# Mutating a minibinder against shikimate kinase

The target is shikimate kinase from Chlamydiia.

Target sequence: MNILLFGIKGCGKTTFGKQIAKKLGRAFIDTDHLIEDLYRMHRGHRVPCREIFLEVGPAGFRALEYEVIQSLQDVQNSVIAVGGGAMIMIENVEALSKSSHMFYLVFEKEPLKKRVLSMQDLPVFLDPNNPESSFDRMYDERDEYYRKLGATEINVTGMKDADVVSAICEIFDEAVRKKGSRGK

Starting binder: SEEKLKEILKLNKELKKAEKELAEAQEEYRKLKKEGKEPDEELKKKVKKLKMKVFSLRVEILRLMFEIAEEEGIDTTNVSPMMQYINARALRNN

Computed backbone of the complex, before any changes:
């Protein structure tokens, strides 16, 4: 069974995912990094996801993300962090949920907005002319949707990394133990 | 939209051919491994190249489909129904 981490950009998916994978002795997969790796093979040199998005457009990036996630259906015993918009498509949820315990990393709106809007490069999905209002709409829509997916919710706002990592590992270990007892 | 539908038909044809070639190369690979033989570097490279070709074709087709869906207001939260609809249209319209 995998651990799947998702949440709004800036919530700490990659940071926590790497630490959880190290603690559990498991592989770490970041779908944005996997997109970059596959695109590097196509272009001959690495470009960050921001540049890939600008080059291929929203539709092209969504297509890359979908195909990457579908390729992970047979992956086991891994920690998977998915890009901020990936879980909007129901087929992405279905592809990963069958093999994963899902964790929604909840980050409170106002501190997350402050973090995201202070980034050197404004995220490509925000309106540069109205960054605060576009963030508010995106956050409210995604947070509402993500809470309906039946994931384990972990509010990470203001928590130490070690406390977040320990909480996720404990919940996951209990879930594996219960499934093993029933799967007898 | 008409030009994108024509391109989708063309790419689907290329995809079917590439998928068949990949399946044949993968079968040869598995047969050698089952017989205790090591696939040579040429076969390993062929499988890798075909995997990338199939991936690239799938991404391009889906990109065009998402563009059509955005232009026409088609729901994309369920990818399979969207793909079925657009593929059927491409076949009808050539």
């Amino acid at each position: 069974m995998n651990i799947l981490l998702f949440g709004i950009k800036g919530c700490g998916k990659t940071t926590f995912g790497k630490q959880i994978a190290k603690k559990l002795g498991r592989a770490f997969i970041d779908t944005d990094h996997l997109i970059e790796d596959l695109y590097r093979m196509h272009r001959g040199h690495r470009v960050p996801c921001r540049e890939i998005f600008l080059e291929v457009g929203p539709a092209g990036f969504r297509a890359l993300e979908y195909e990457v996630i579908q390729s992970l259906q047979d992956v086991q015993n891994s920690v998977i962090a998915v890009g901020g918009g990936a879980m909007i498509m129901i087929e992405n949820v279905e592809a990963l949920s069958k093999s994963s315990h899902m964790f929604y990393l909840v980050f409170e709106k106002e501190p997350l907005k402050k973090r995201v809007l202070s980034m050197q490069d404004l995220p490509v999905f925000l309106d540069p002319n109205n960054p605060e209002s576009s963030f508010d709409r995106m956050y409210d829509e995604r947070d509402e949707y993500y809470r309906k997916l039946g994931a384990t919710e972990i509010n990470v706002t203001g928590m130490k990394d070690a406390d977040v990592v320990s909480a996720i590992c404990e919940i996951f270990d209990e879930a594996v133990r219960k499934k093993g007892s029933r799967g007898k | 939209s008409e030009e994108k539908l024509k391109e989708i038909l063309k790419l689907n044809k290329e995809l079917k051919k590439a998928e068949k070639e990949l399946a044949e190369a993968q079968e040869e690979y598995r047969k050698l491994k089952k017989e205790g033989k090591e696939p040579d570097e040429e076969l390993k490279k062929k499988v890798k190249k075909l995997k990338m070709k199939v991936f690239s074709l799938r991404v391009e087709i889906l990109r065009l489909m998402f563009e059509i869906a955005e232009e026409e207001g088609i729901d994309t939260t369920n990818v399979s129904p969207m793909m079925q609809y657009i593929n059927a249209r491409a076949l009808r319209n050539n």

All structures and effects on binding here are a prediction model's guesses, presumably sensible ones, and none has been measured.

## The loop, helix 3 and late helix 2

When T77M is introduced into the starting binder, predicted binding holds steady. This loop residue makes a backbone-to-backbone hydrogen bond with target I90 as either threonine or methionine. That bond needs no particular side chain, which probably explains the tie. T77 stays.

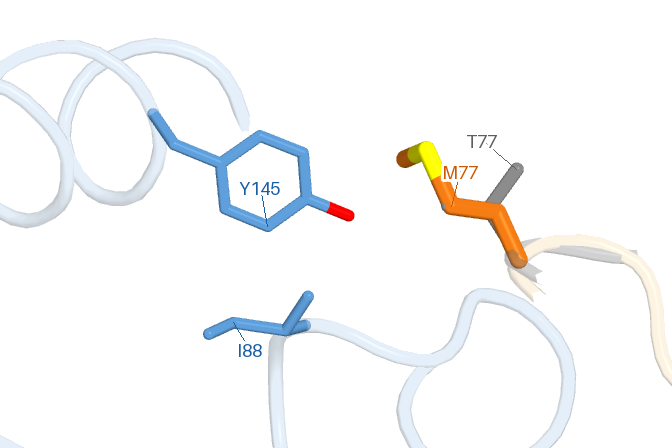
T77M near target I88 and Y145, with the old side chain gray, the new one orange and target residues blue. The close-ups each come from a single predicted structure, whose polar contacts are dashed; the text goes by what most predictions agree on, which may be fewer bonds.

It would seem that V79L leaves predicted affinity lower. In binder helix 3, both residues pack against target Y66 and E91 and hydrogen-bond to E91 through the backbone. The contacts don't explain the loss, though the shorter, beta-branched valine may fit the space better.

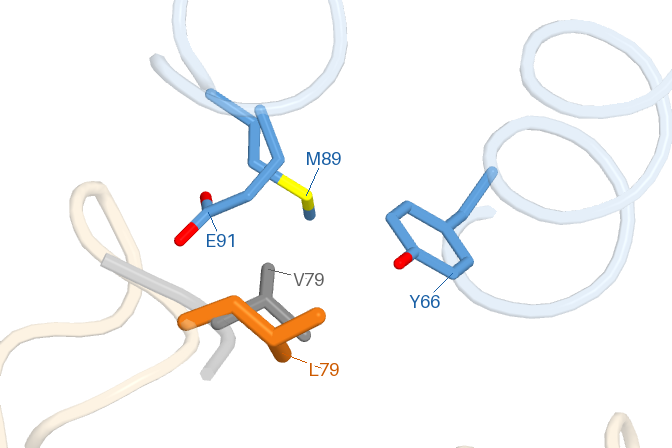
V79L with target Y66, M89 and E91.

Trying F66W, binding drops sharply, per the model. F66, on binder helix 2, rests against target A59, R62, A63 and M89, whereas the tryptophan variant cannot be placed reliably on the target. The larger indole may not fit where the phenyl ring sits.

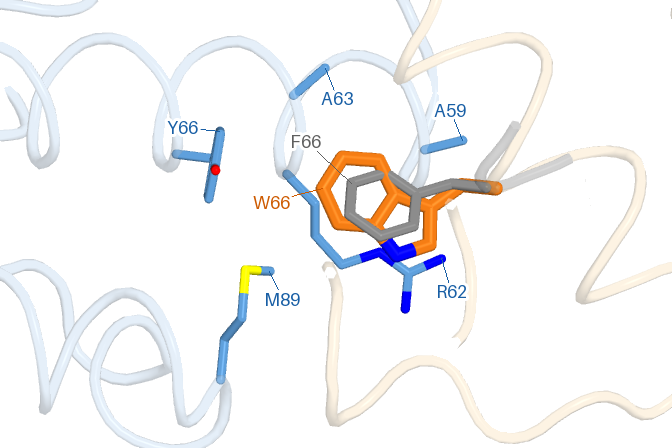
F66W among target A59, R62, A63, Y66 and M89.

When S80N goes into binder helix 3, predicted binding improves. Serine offers only a backbone hydrogen bond to target E91. Asparagine keeps that bond and also packs against E91, a plausible source of the gain. This variant becomes the running best.

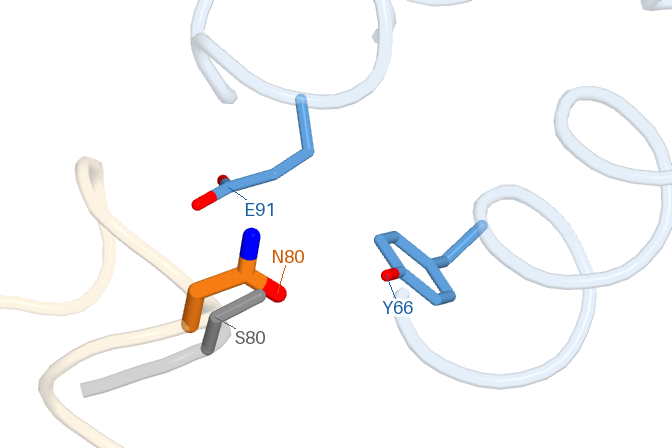
S80N beside target Y66 and E91.

V79F would seem to leave modelled affinity far lower. In the running best, binder V79 touches target Y66, M89 and E91 and retains its backbone bond to E91. With phenylalanine, no convincing complex emerges. The ring probably needs more room than this site offers.

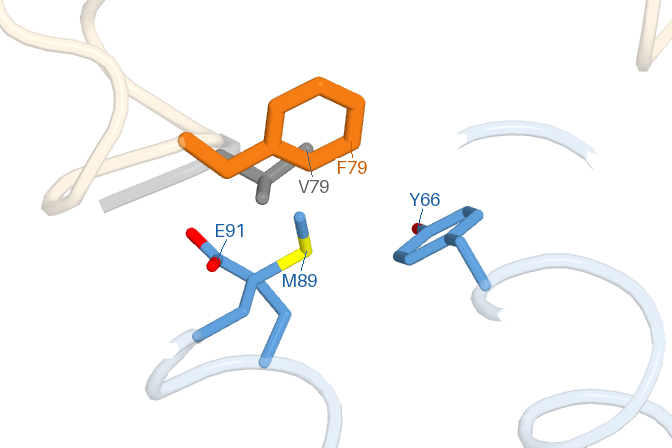
V79F with target Y66, M89 and E91.

## Along helix 2

With V47I, binding holds steady, per the model. Neither residue makes lasting contact with the target from this part of binder helix 2, so the extra carbon presumably has nothing to engage. The mutation is not carried forward.

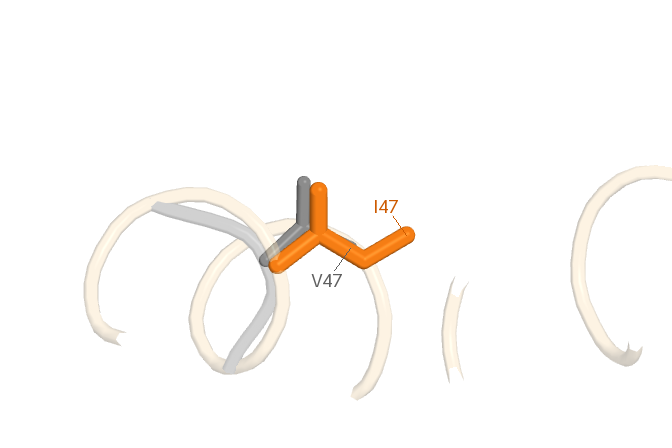
V47I, with no target residue near enough to draw.

When L62F is introduced into the running best, predicted binding declines steeply. Binder L62 lies against target A63 and Y66, and the variant has no dependable bound arrangement. Packing on an alanine brings a side chain close to the target's helical backbone, likely leaving little space for a rigid ring.

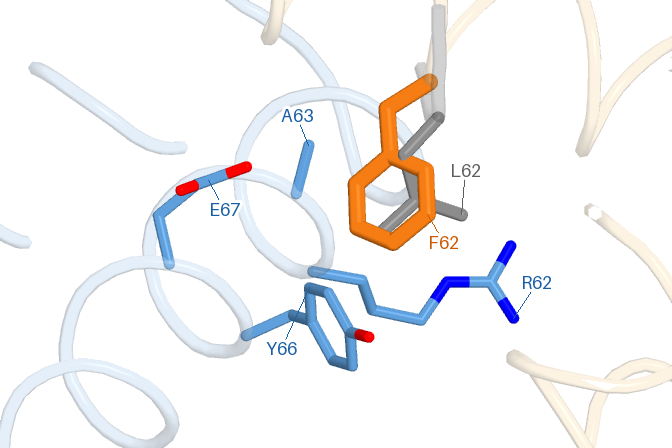
L62F facing target R62, A63, Y66 and E67.

It would seem that L62P leaves computed affinity far lower too. The model cannot settle on a placement for this variant. Proline lacks the reach that lets leucine cover target A63 and Y66, and with no backbone NH to donate a helical hydrogen bond, it may also distort binder helix 2.

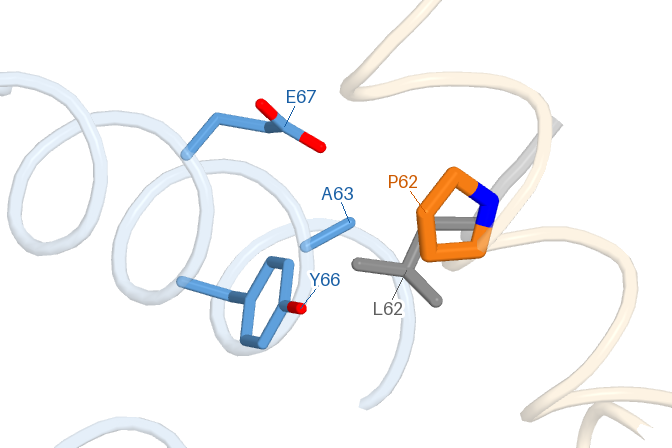
L62P laid onto the earlier design's pose, with target A63, Y66 and E67.

Trying E67D on the binder, binding drops, per the model. Glutamate and aspartate both merely graze target A59, so the contacts offer no explanation. Aspartate is the poorer helix former, and it might unsettle the helix right beside binder F66.

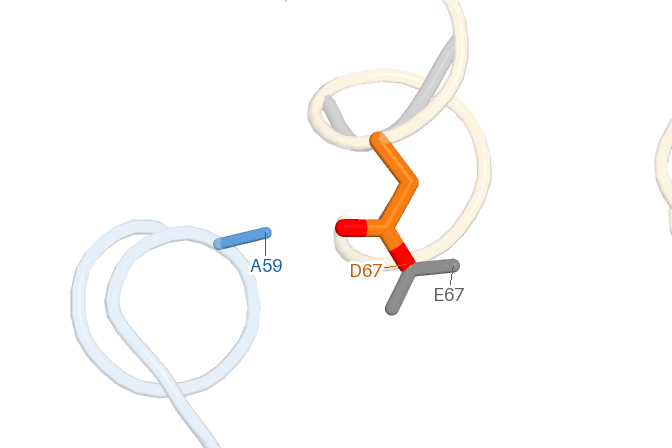
Binder E67D near target A59.

## Helix 3 and the contact face of helix 2

When V79Y is introduced, predicted binding falls a long way. Valine's contacts with target Y66, M89 and E91 give way to an uncertain complex. Leucine, phenylalanine and tyrosine all lose here, the aromatics most heavily, which suggests a size limit that a hydroxyl does nothing to relieve.

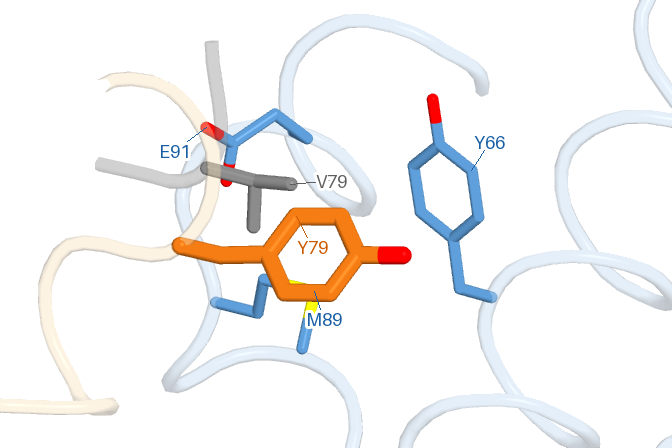
V79Y with target Y66, M89 and E91.

It would seem that F66W, now in the N80 background, again leaves predicted affinity far lower. Phenylalanine still contacts target A59, R62, A63 and M89, and tryptophan again yields no trustworthy placement. The change in binder helix 3 apparently cannot offset a poor fit here.

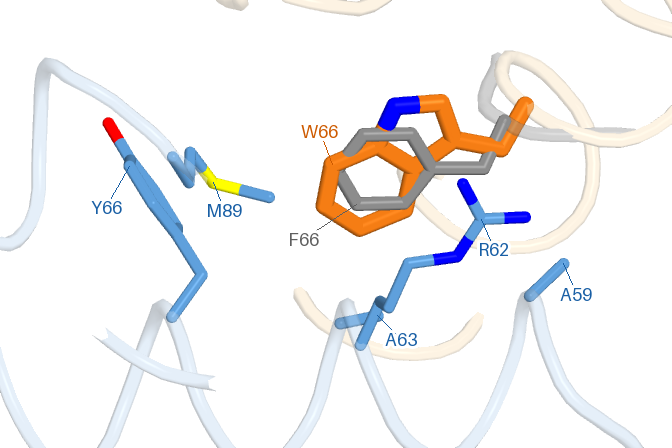
F66W surrounded by target A59, R62, A63, Y66 and M89.

With E70R in binder helix 2, binding drops, per the model. Neither side chain touches the target consistently, so direct contacts don't account for it. Target R62 is nearby, however, and reversing the charge could turn a longer-range attraction into repulsion.

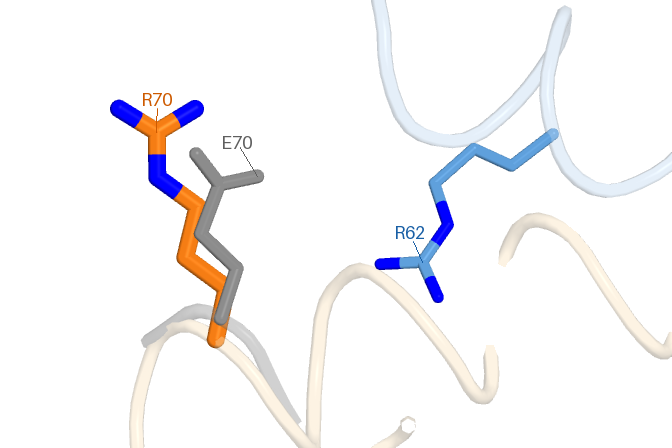
E70R near target R62.

When V59M enters the running best, predicted binding declines severely. Binder V59 nestles against target A63, L64 and E67, while the methionine variant finds no reliable docking position. A compact valine probably lets the two helices approach more closely than a long side chain allows.

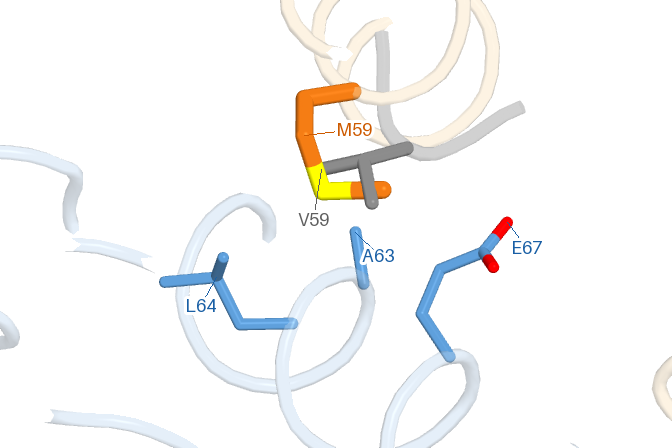
V59M facing target A63, L64 and E67.

## The loop and the patch around target A59

It would seem that N78E leaves predicted affinity higher. In the running best, this binder loop asparagine only brushes target I90 and E91, whereas glutamate packs against I90. Its extra methylene may supply nonpolar surface for the isoleucine while the charged tip stays in water. The running best now carries N78E/S80N.

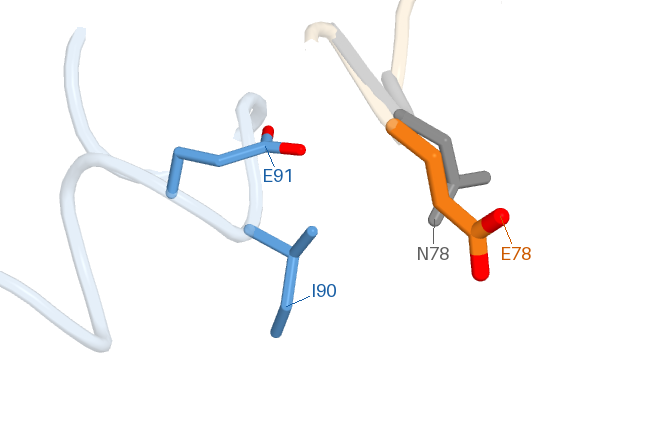
N78E beside target I90 and E91.

Trying F66I, binding plunges, per the model. In place of phenylalanine's packing against target A59, R62, A63 and M89, there is no well-defined complex. Since both smaller isoleucine and larger tryptophan fare badly, the site seems to need a particular shape as well as hydrophobicity.

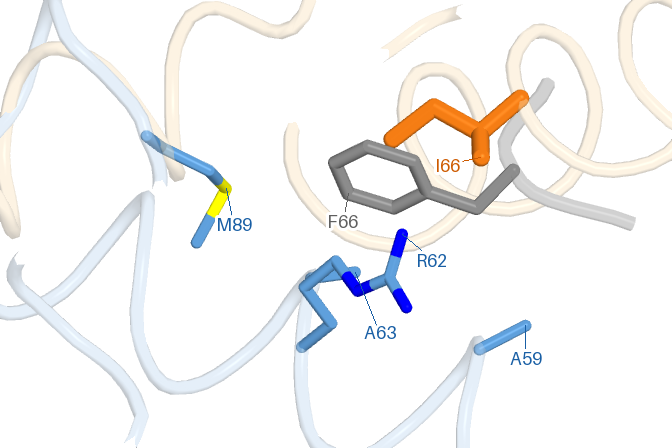
F66I laid onto the earlier design's pose, with target A59, R62, A63 and M89.

When R63K is introduced into binder helix 2, predicted binding holds steady. Both residues lie across target A59 and G60, suggesting that the long aliphatic stem they share matters more than the kind of basic tip. R63 stays.

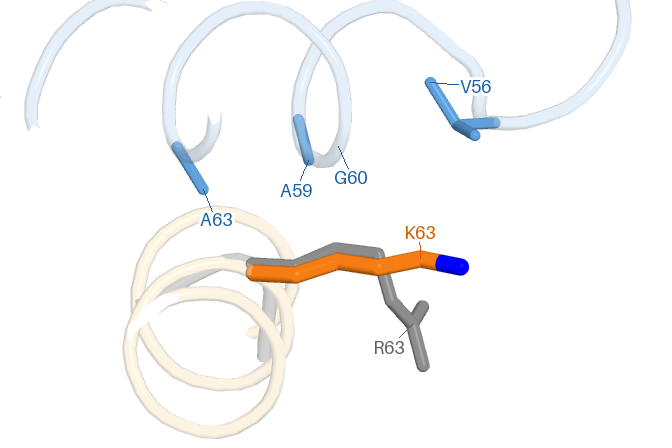
R63K with target V56, A59, G60 and A63.

## The whole interface

The best design overall is N78E/S80N, which is predicted to bind better than the starting binder.

Final sequence: SEEKLKEILKLNKELKKAEKELAEAQEEYRKLKKEGKEPDEELKKKVKKLKMKVFSLRVEILRLMFEIAEEEGIDTTEVNPMMQYINARALRNN

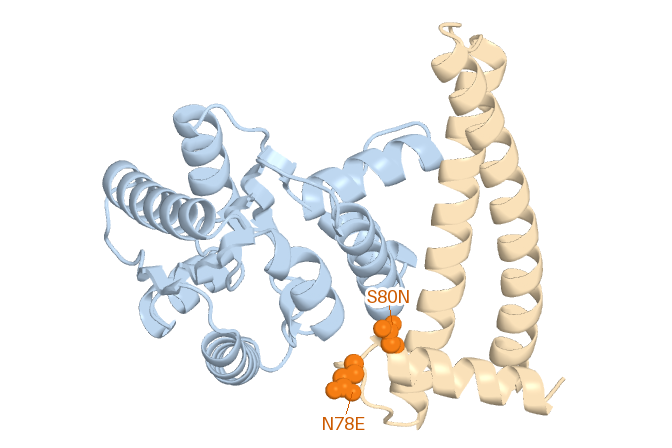
The final complex, with the target pale blue, the binder pale orange and the N78E/S80N side chains as orange spheres.

The predictions favor a closely fitted, largely hydrophobic face on binder helix 2, laid along the target helix that carries A59 to V68. That means a compact valine at binder position 59, leucine at 62 and phenylalanine at 66, all touching target A63. Binder position 63 accepts arginine or lysine. Binder M52, F55 and R58 extend the interface over target L38, L64, E67 and V68, but no variant tests their preferences.

In the loop and helix 3, the modelled interface uses hydrogen bonds from binder T76 to target R62, from the backbone of binder T77 to target I90, and from the backbones of binder V79 and N80 to target E91. Binder position 79 does best as a small, branched valine, while 77 tolerates methionine. Both predicted gains come with modestly longer polar side chains that add packing: binder E78 against target I90, and binder N80 against target E91.

The predictions argue against extra bulk at binder positions 59, 62 and 79, proline at 62, and tryptophan or isoleucine at 66. They also prefer the binder's glutamates at 67 and 70 to aspartate and arginine respectively, even though those positions make little or no contact with the target.